# Tuning a nanobody against TssE

The target is the type VI secretion system baseplate subunit TssE from Oceanospirillaceae.

Target sequence: MFEYSLLQRIAMGDEGANQSLDIGADKLKRSVQLHLQNMFNVRQGSVPTSLDYGLPDFNDLDISSGYATAVSEVRKAIKLSLERYEPRLTSVKVRHIWDEDNQLELRYEITARMNIKDKNVRVRFETLMADEKFFRVTS

Starting nanobody, numbered sequentially along the chain: QVQLVESGGGLVQSGDSLRLSCTASGRIDSDYYLGWYRQAPGKRRELVADIGEDDDTDYADSVKGRFTISRDNTKDTVYLQMNSLKPEDTAVYYCNAYNFDTDEDYWGKGTQVTVSS

Folding the sequences together gives this model.
Amino acid sequence: MFEYSLLQRIAMGDEGANQSLDIGADKLKRSVQLHLQNMFNVRQGSVPTSLDYGLPDFNDLDISSGYATAVSEVRKAIKLSLERYEPRLTSVKVRHIWDEDNQLELRYEITARMNIKDKNVRVRFETLMADEKFFRVTS
Amino acid sequence: QVQLVESGGGLVQSGDSLRLSCTASGRIDSDYYLGWYRQAPGKRRELVADIGEDDDTDYADSVKGRFTISRDNTKDTVYLQMNSLKPEDTAVYYCNAYNFDTDEDYWGKGTQVTVSS
Repeated sequence: MFEYSLLQRIAMGDEGANQSLDIGADKLKRSVQLHLQNMFNVRQGSVPTSLDYGLPDFNDLDISSGYATAVSEVRKAIKLSLERYEPRLTSVKVRHIWDEDNQLELRYEITARMNIKDKNVRVRFETLMADEKFFRVTS
Repeated sequence: QVQLVESGGGLVQSGDSLRLSCTASGRIDSDYYLGWYRQAPGKRRELVADIGEDDDTDYADSVKGRFTISRDNTKDTVYLQMNSLKPEDTAVYYCNAYNFDTDEDYWGKGTQVTVSS
């Protein structure tokens, strides 16, 4: 017969308060992730009140013949869009991640800082530009 | 484990310059984003400047054109050149080093900068 239930262990410690803080942080990070997912798939010029919202049209990029240029242009566009339109992130860095097995898709790590409950914390996202120039954002 | 030690803070007059240095106890190479943050009394810690790969730098709007971040990987040191200092720049300045491969985040203990009128 167990002397301590799961409920007793939760009631005995700071675990409940820490869990509540973690849930709030996760929700805020998820909200940012969803905004990035939407923003990276909006083409600049399509929002009349904010013509530079979203990313440039990359349809004329040829990754197979201009890889280094494509990597640099997409990276810069991602960073600029975050600086302009995601004020919850500061200290934004965008790093290309080389994928030997999938060279026609461009993968980036995004790191930044957020203020969560008066703490300045580091957050990380990944984004993948697929071969249709569609962006997926994960965390 | 990386330990960061800031130096170069002090009391100066408005319009003066200071150079902050931050030296790491371990090697800080291309796997690190380096930065300077500051915290004035009663305010949140805020970004001042950071530097990433290939000298990719960012600055807070309030310091653009006056402050310059740089790094010397041979000395494991990051610098903040602060020109045309204003009383509003008064704060504790903290060095930050973030290893993006290991997700390790290091902070110095800070150095006080005080700018008098």

All structures and effects on binding described here are computed, not measured.

Step 1. Tyr33→Ser + Asp58→Tyr + Tyr98→Arg + Asp103→Gly is predicted to weaken binding greatly. In the starting design, our first baseline, Tyr33 rests against the target's Lys93, and Tyr98 against its Thr111 and Arg122. Asp58 forms salt bridges with target Lys79 and Lys93, and Asp103 with Arg124. The variant has no reliable placement. Trading two acids and two rings for a more positive surface probably suits this basic site poorly, but no single change can be blamed.

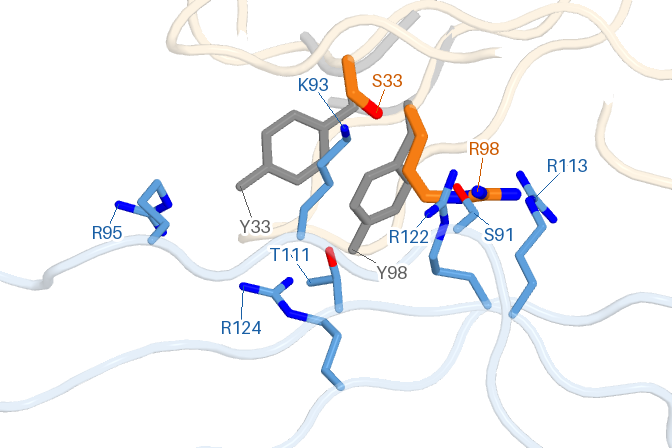
Tyr98→Arg and Tyr33→Ser overlaid on the earlier pose near target Lys93, Thr111 and Arg122, with old side chains gray, new ones orange and target residues blue. Each close-up shows one of several predicted models, with close polar atoms joined by dashes; only those that persist from model to model count as bonds in the text.

Step 2. Asp31→Ser, in CDR1, is predicted to be harmless but no help. Neither side chain keeps steady contact with the target, which likely explains the indifference. The baseline stays.

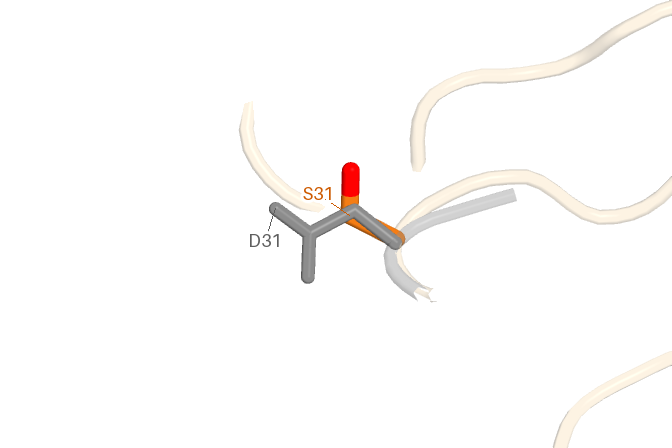
Asp31→Ser, with no target residue near enough to draw.

Step 3. With Tyr98→Glu in CDR3, the modelled interaction gets much weaker. The ring lies against the target's Thr111 and Arg122, whereas the glutamate variant finds no dependable binding position. An acid might seem a natural partner for arginine, but it apparently cannot replace a broad aromatic surface.

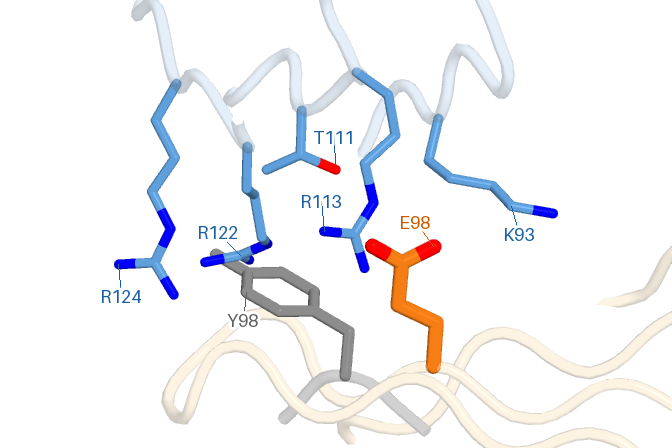
Tyr98→Glu beside target Thr111, Arg113, Arg122 and Arg124.

Step 4. Tyr33→Met makes the nanobody far less likely to bind, by the model. Tyr33 in CDR1 leans on the target's Lys93, and with methionine the docking becomes uncertain. The flexible chain may support the hydrocarbon stem of that lysine less well.

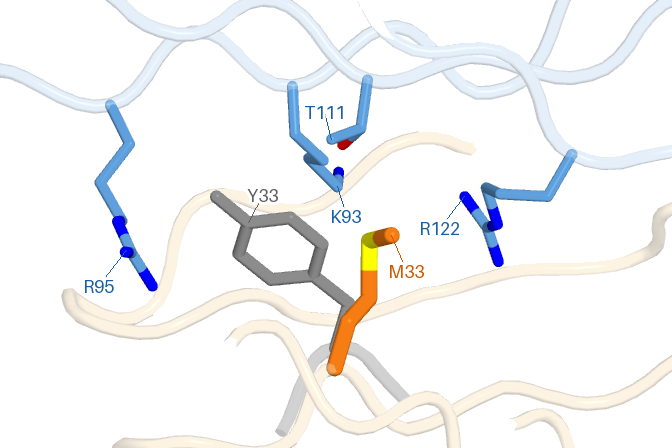
Tyr33→Met near target Lys93 and Arg95.

Step 5. Gly52→Asp is predicted to strengthen binding, and it enters the baseline. Glycine at this CDR2 position only grazes the target's Lys93, while aspartate sits against it. The added surface and negative charge plausibly suit the lysine, although no salt bridge appears. Elsewhere, framework Arg45 gains contact with target Asn120. The nanobody gives up Asp50's hydrogen bond to Ser91, Glu53's contact with Arg95 and Asp56's salt bridge to Lys79.

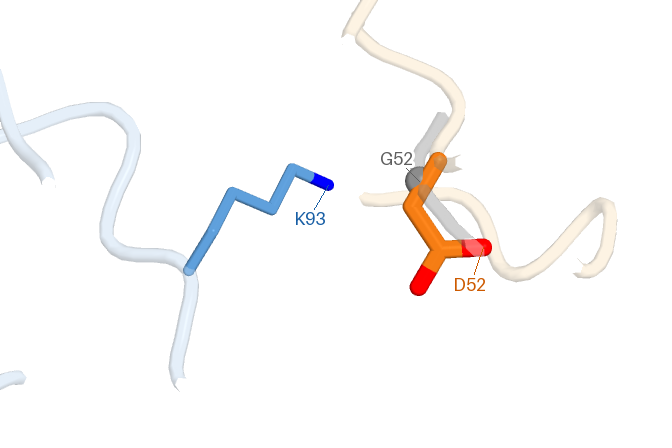
Gly52→Asp beside target Lys93.

Step 6. Asp58→Ala is predicted to be very harmful. This CDR2 aspartate pairs with the target's Lys79 and Lys93, despite lying near the like-charged Glu83. Alanine can form neither salt bridge, and the complex no longer settles convincingly, suggesting that this pose depends on them.

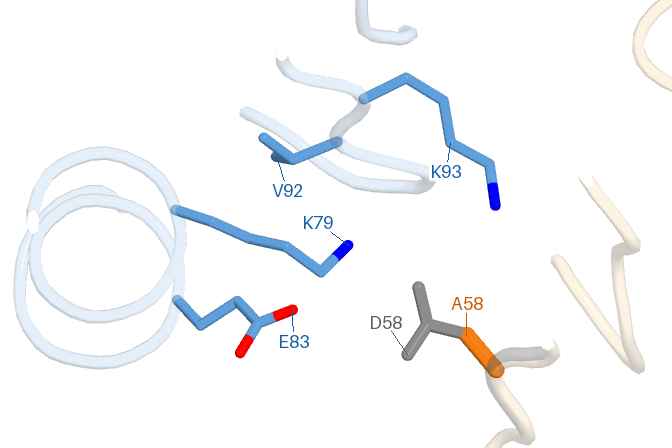
Asp58→Ala overlaid on the earlier pose, near target Lys79, Glu83 and Lys93.

Step 7. Asp50→Ser + Asp52→Arg + Tyr98→Phe + Phe100→Trp leaves the modelled interaction far weaker. Both CDR2 aspartates touch the target's Lys93, Asp50 through a salt bridge, but their replacements make no lasting contact. The nanobody docks differently: residue 98 moves from target Thr111 and Arg122 to Arg95, and Trp100 spreads over Lys93, Val94, Arg95 and Thr111, where Phe100 meets only Arg95. The broader aromatic contact seemingly cannot make up for what the group loses.

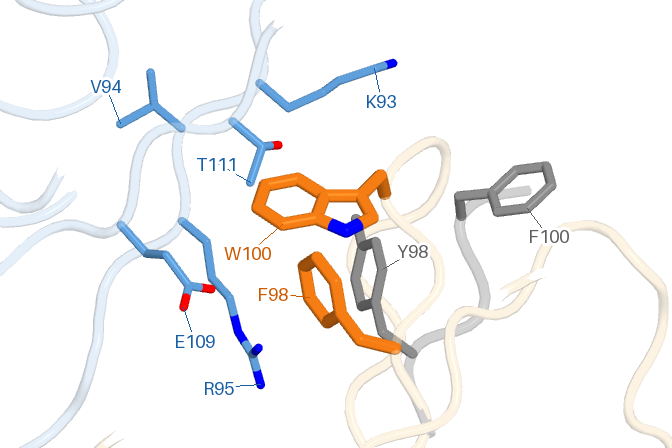
Phe100→Trp and Tyr98→Phe near target Lys93, Arg95 and Thr111, with the old binder overlaid on the new pose.

Step 8. Tyr98→Phe alone is predicted to weaken binding. Both rings lie against the target's Thr111 and Arg122, so the contacts do not explain the loss. Only the hydroxyl differs, which suggests it has value in these polar surroundings.

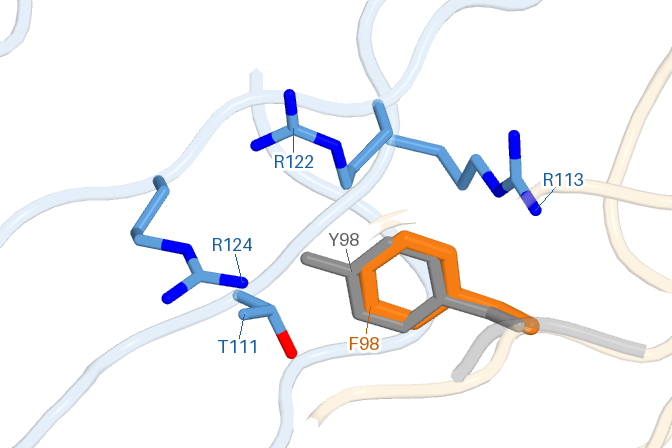
Tyr98→Phe beside target Thr111, Arg122 and Arg124.

Step 9. With Asp31→Ser + Tyr33→Leu + Asp54→Phe + Phe100→Arg, the modelled interaction gets stronger, and all four changes join the baseline. Ser31 now brushes the target's Arg95, and Leu33 keeps the contact with Lys93. Phe54 lies against Arg75 on the target's helix, whereas Asp54 has no steady partner. Arg100 retains the contact with target Arg95, despite their like charges, and makes a backbone hydrogen bond to Arg124.

The pose also shifts. Framework Tyr37 switches a hydrogen bond from target Ser91 to Arg122, Asp50 regains its bond to Ser91, and Asp56 forms a salt bridge with Arg75. Framework Arg44 and Arg45 leave target Asn115 and Asn120. An aromatic ring against an arginine is favorable chemistry, but the credit belongs to the group.

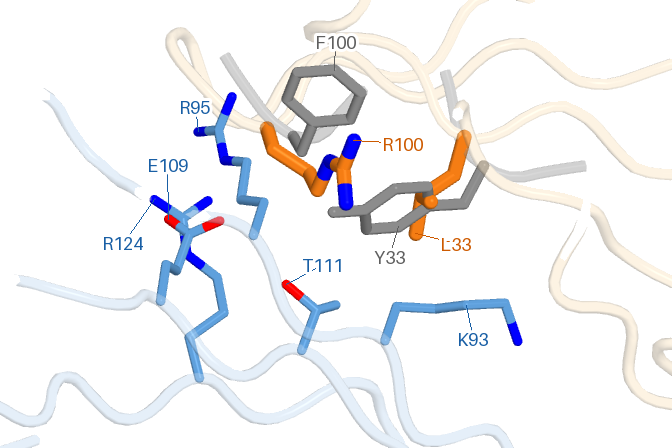
Phe100→Arg and Tyr33→Leu near target Lys93, Arg95 and Arg124.

Step 10. Arg100→Lys sharply lowers the modelled likelihood of binding. Arginine at this CDR3 position touches the target's Arg95 and bonds to Arg124 through the backbone, while the lysine variant cannot be placed reliably. Positive charge alone seems insufficient. Arginine's flat guanidinium group can stack against another arginine, which lysine's amine cannot imitate.

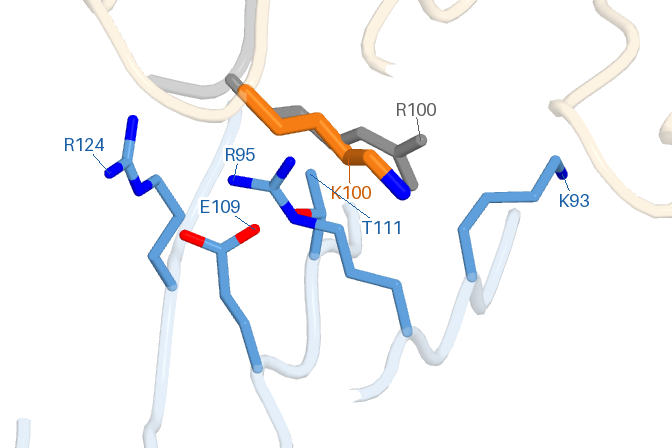
Arg100→Lys overlaid on the earlier pose, near target Arg95, Glu109 and Arg124.

Step 11. Arg100→Gln is predicted to be very harmful. It removes the like charge beside the target's Arg95, yet leaves the docking uncertain. The shorter amide perhaps lacks the reach and surface that arginine offers.

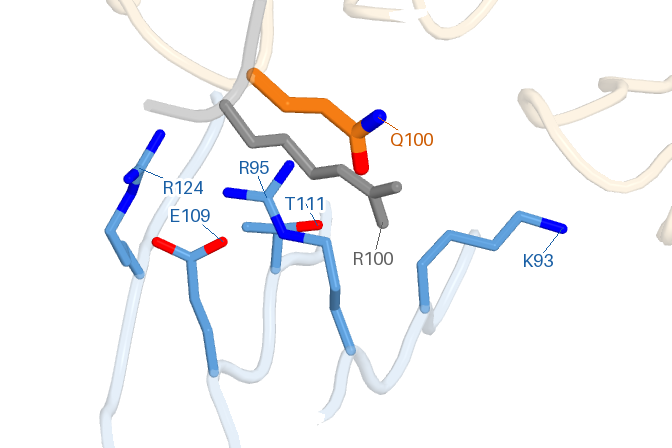
Arg100→Gln near target Arg95, Glu109 and Arg124.

Step 12. After Asp50→Pro, the modelled interaction is much weaker. Asp50 makes a hydrogen bond to the target's Ser91 and a salt bridge to Lys93. Proline can make neither and may distort the nanobody's backbone, and no convincing complex emerges.

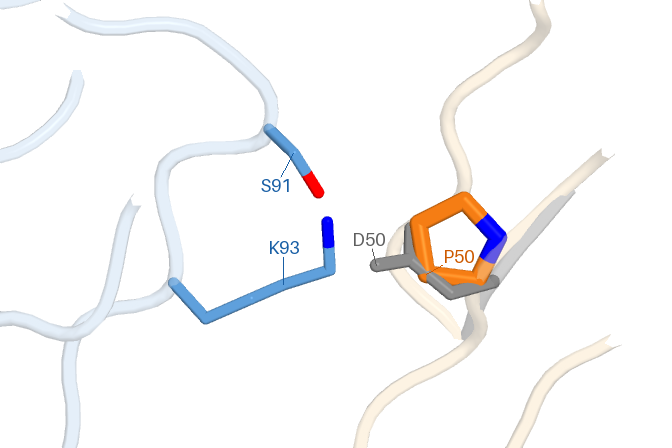
Asp50→Pro overlaid on the earlier pose, beside target Ser91 and Lys93.

Step 13. Arg100→Tyr is predicted to weaken binding greatly. Tyrosine keeps the contact with target Arg95 and the backbone bond to Arg124, and also reaches Thr111. Nanobody Asp58 gains a salt bridge to Lys93, while Asp50 loses its bond to Ser91. These contacts do not account for so large a drop. Together with lysine and glutamine, the result suggests that this pose depends on arginine's particular combination of shape and charge.

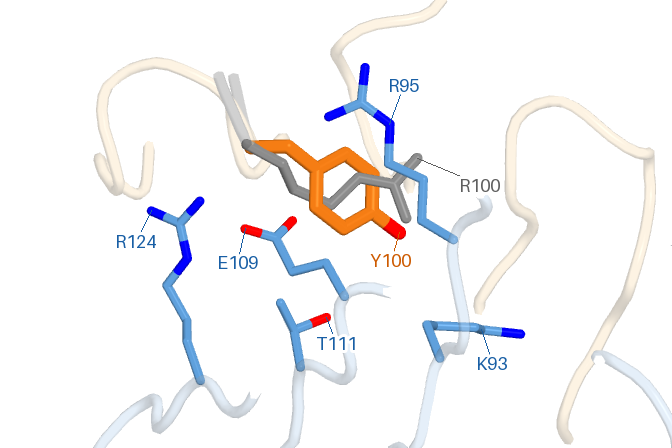
Arg100→Tyr near target Arg95, Thr111 and Arg124.

Step 14. Asp58→Ala is predicted to be helpful and becomes part of the baseline. Unlike in step 6, Asp58 has no salt bridges to lose: in the shifted pose it simply rests against the target's Ser91, as alanine also does. Removing an unpaired charge may reduce the cost of shedding water at the interface. A change that fails on one baseline can therefore merit another try once the pose moves.

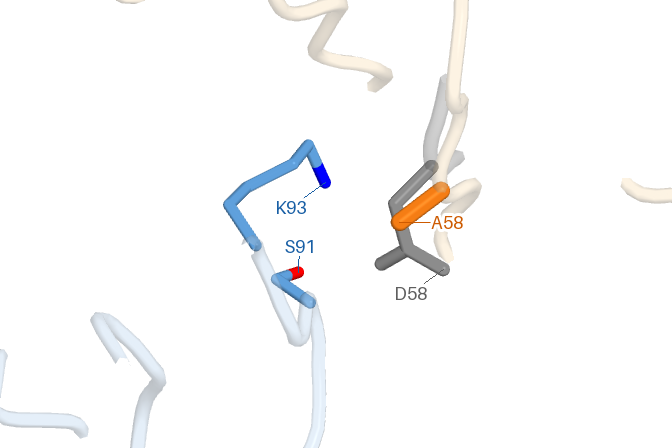
Asp58→Ala beside target Ser91 and Lys93.

Step 15. Leu33→Tyr + Phe54→Asp + Thr57→Ala + Arg100→Tyr makes binding far less likely, by the model. The nanobody adopts a different pose, in which residue 33 leaves the target's Lys93 for Thr111 and Arg122, and residue 54 loses Arg75. Residue 57 skims Arg122 instead of Lys93, and residue 100 trades Arg95 and Arg124 for Lys93. Arg100→Tyr is costly alone in step 13 and may contribute, but the effects cannot be separated here.

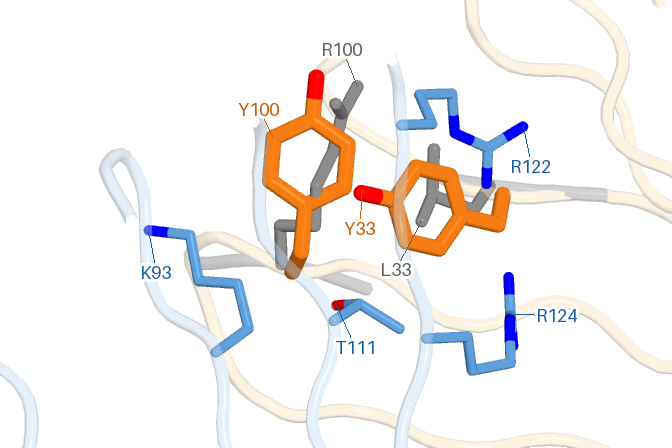
Arg100→Tyr and Leu33→Tyr near target Lys93, Thr111, Arg122 and Arg124, with the old binder overlaid on the new pose.

The best design is the baseline from step 14, carrying Asp31→Ser + Tyr33→Leu + Gly52→Asp + Asp54→Phe + Asp58→Ala + Phe100→Arg. Its interface is modelled with confidence, and it is predicted to bind far better than the starting nanobody.

Final sequence: QVQLVESGGGLVQSGDSLRLSCTASGRIDSSYLLGWYRQAPGKRRELVADIDEFDDTAYADSVKGRFTISRDNTKDTVYLQMNSLKPEDTAVYYCNAYNRDTDEDYWGKGTQVTVSS

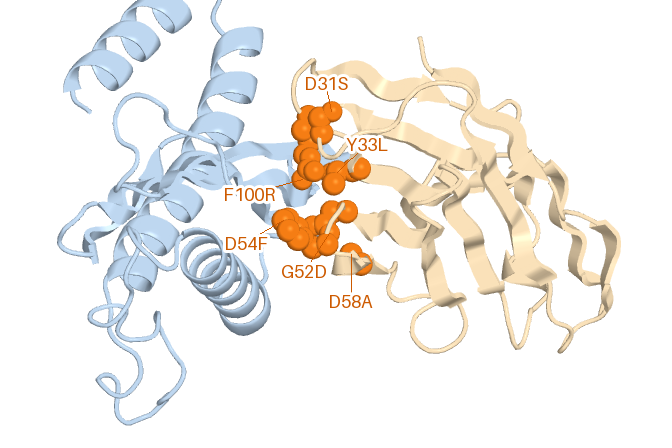
The final complex, with the target pale blue, the nanobody pale orange and side chains that differ from the start shown as orange spheres.

Against this lysine- and arginine-rich face of TssE, the predictions favor well-placed acids supported by close packing. The target's Lys93 takes a salt bridge from nanobody Asp50, with Leu33 and Asp52 alongside. On the target's helix, Arg75 meets Phe54 and pairs with Asp56, which also touches Lys79. In CDR3, Asp101, Asp103 and Asp105 pair with target Arg95, Arg124 and Arg122, respectively, while framework Tyr37 hydrogen-bonds to Arg113 and Arg122.

The predictions also favor tyrosine at nanobody position 98, which ends up against target Arg122 and hydrogen-bonded to Arg124. In the final pose they prefer arginine at 100, and alanine over an unpaired aspartate at 58. They disfavor proline at 50, glutamate or phenylalanine at 98, lysine, glutamine or tyrosine at 100, and methionine at 33 in the starting pose. Before removing an acid, check whether it has a partner in the current pose.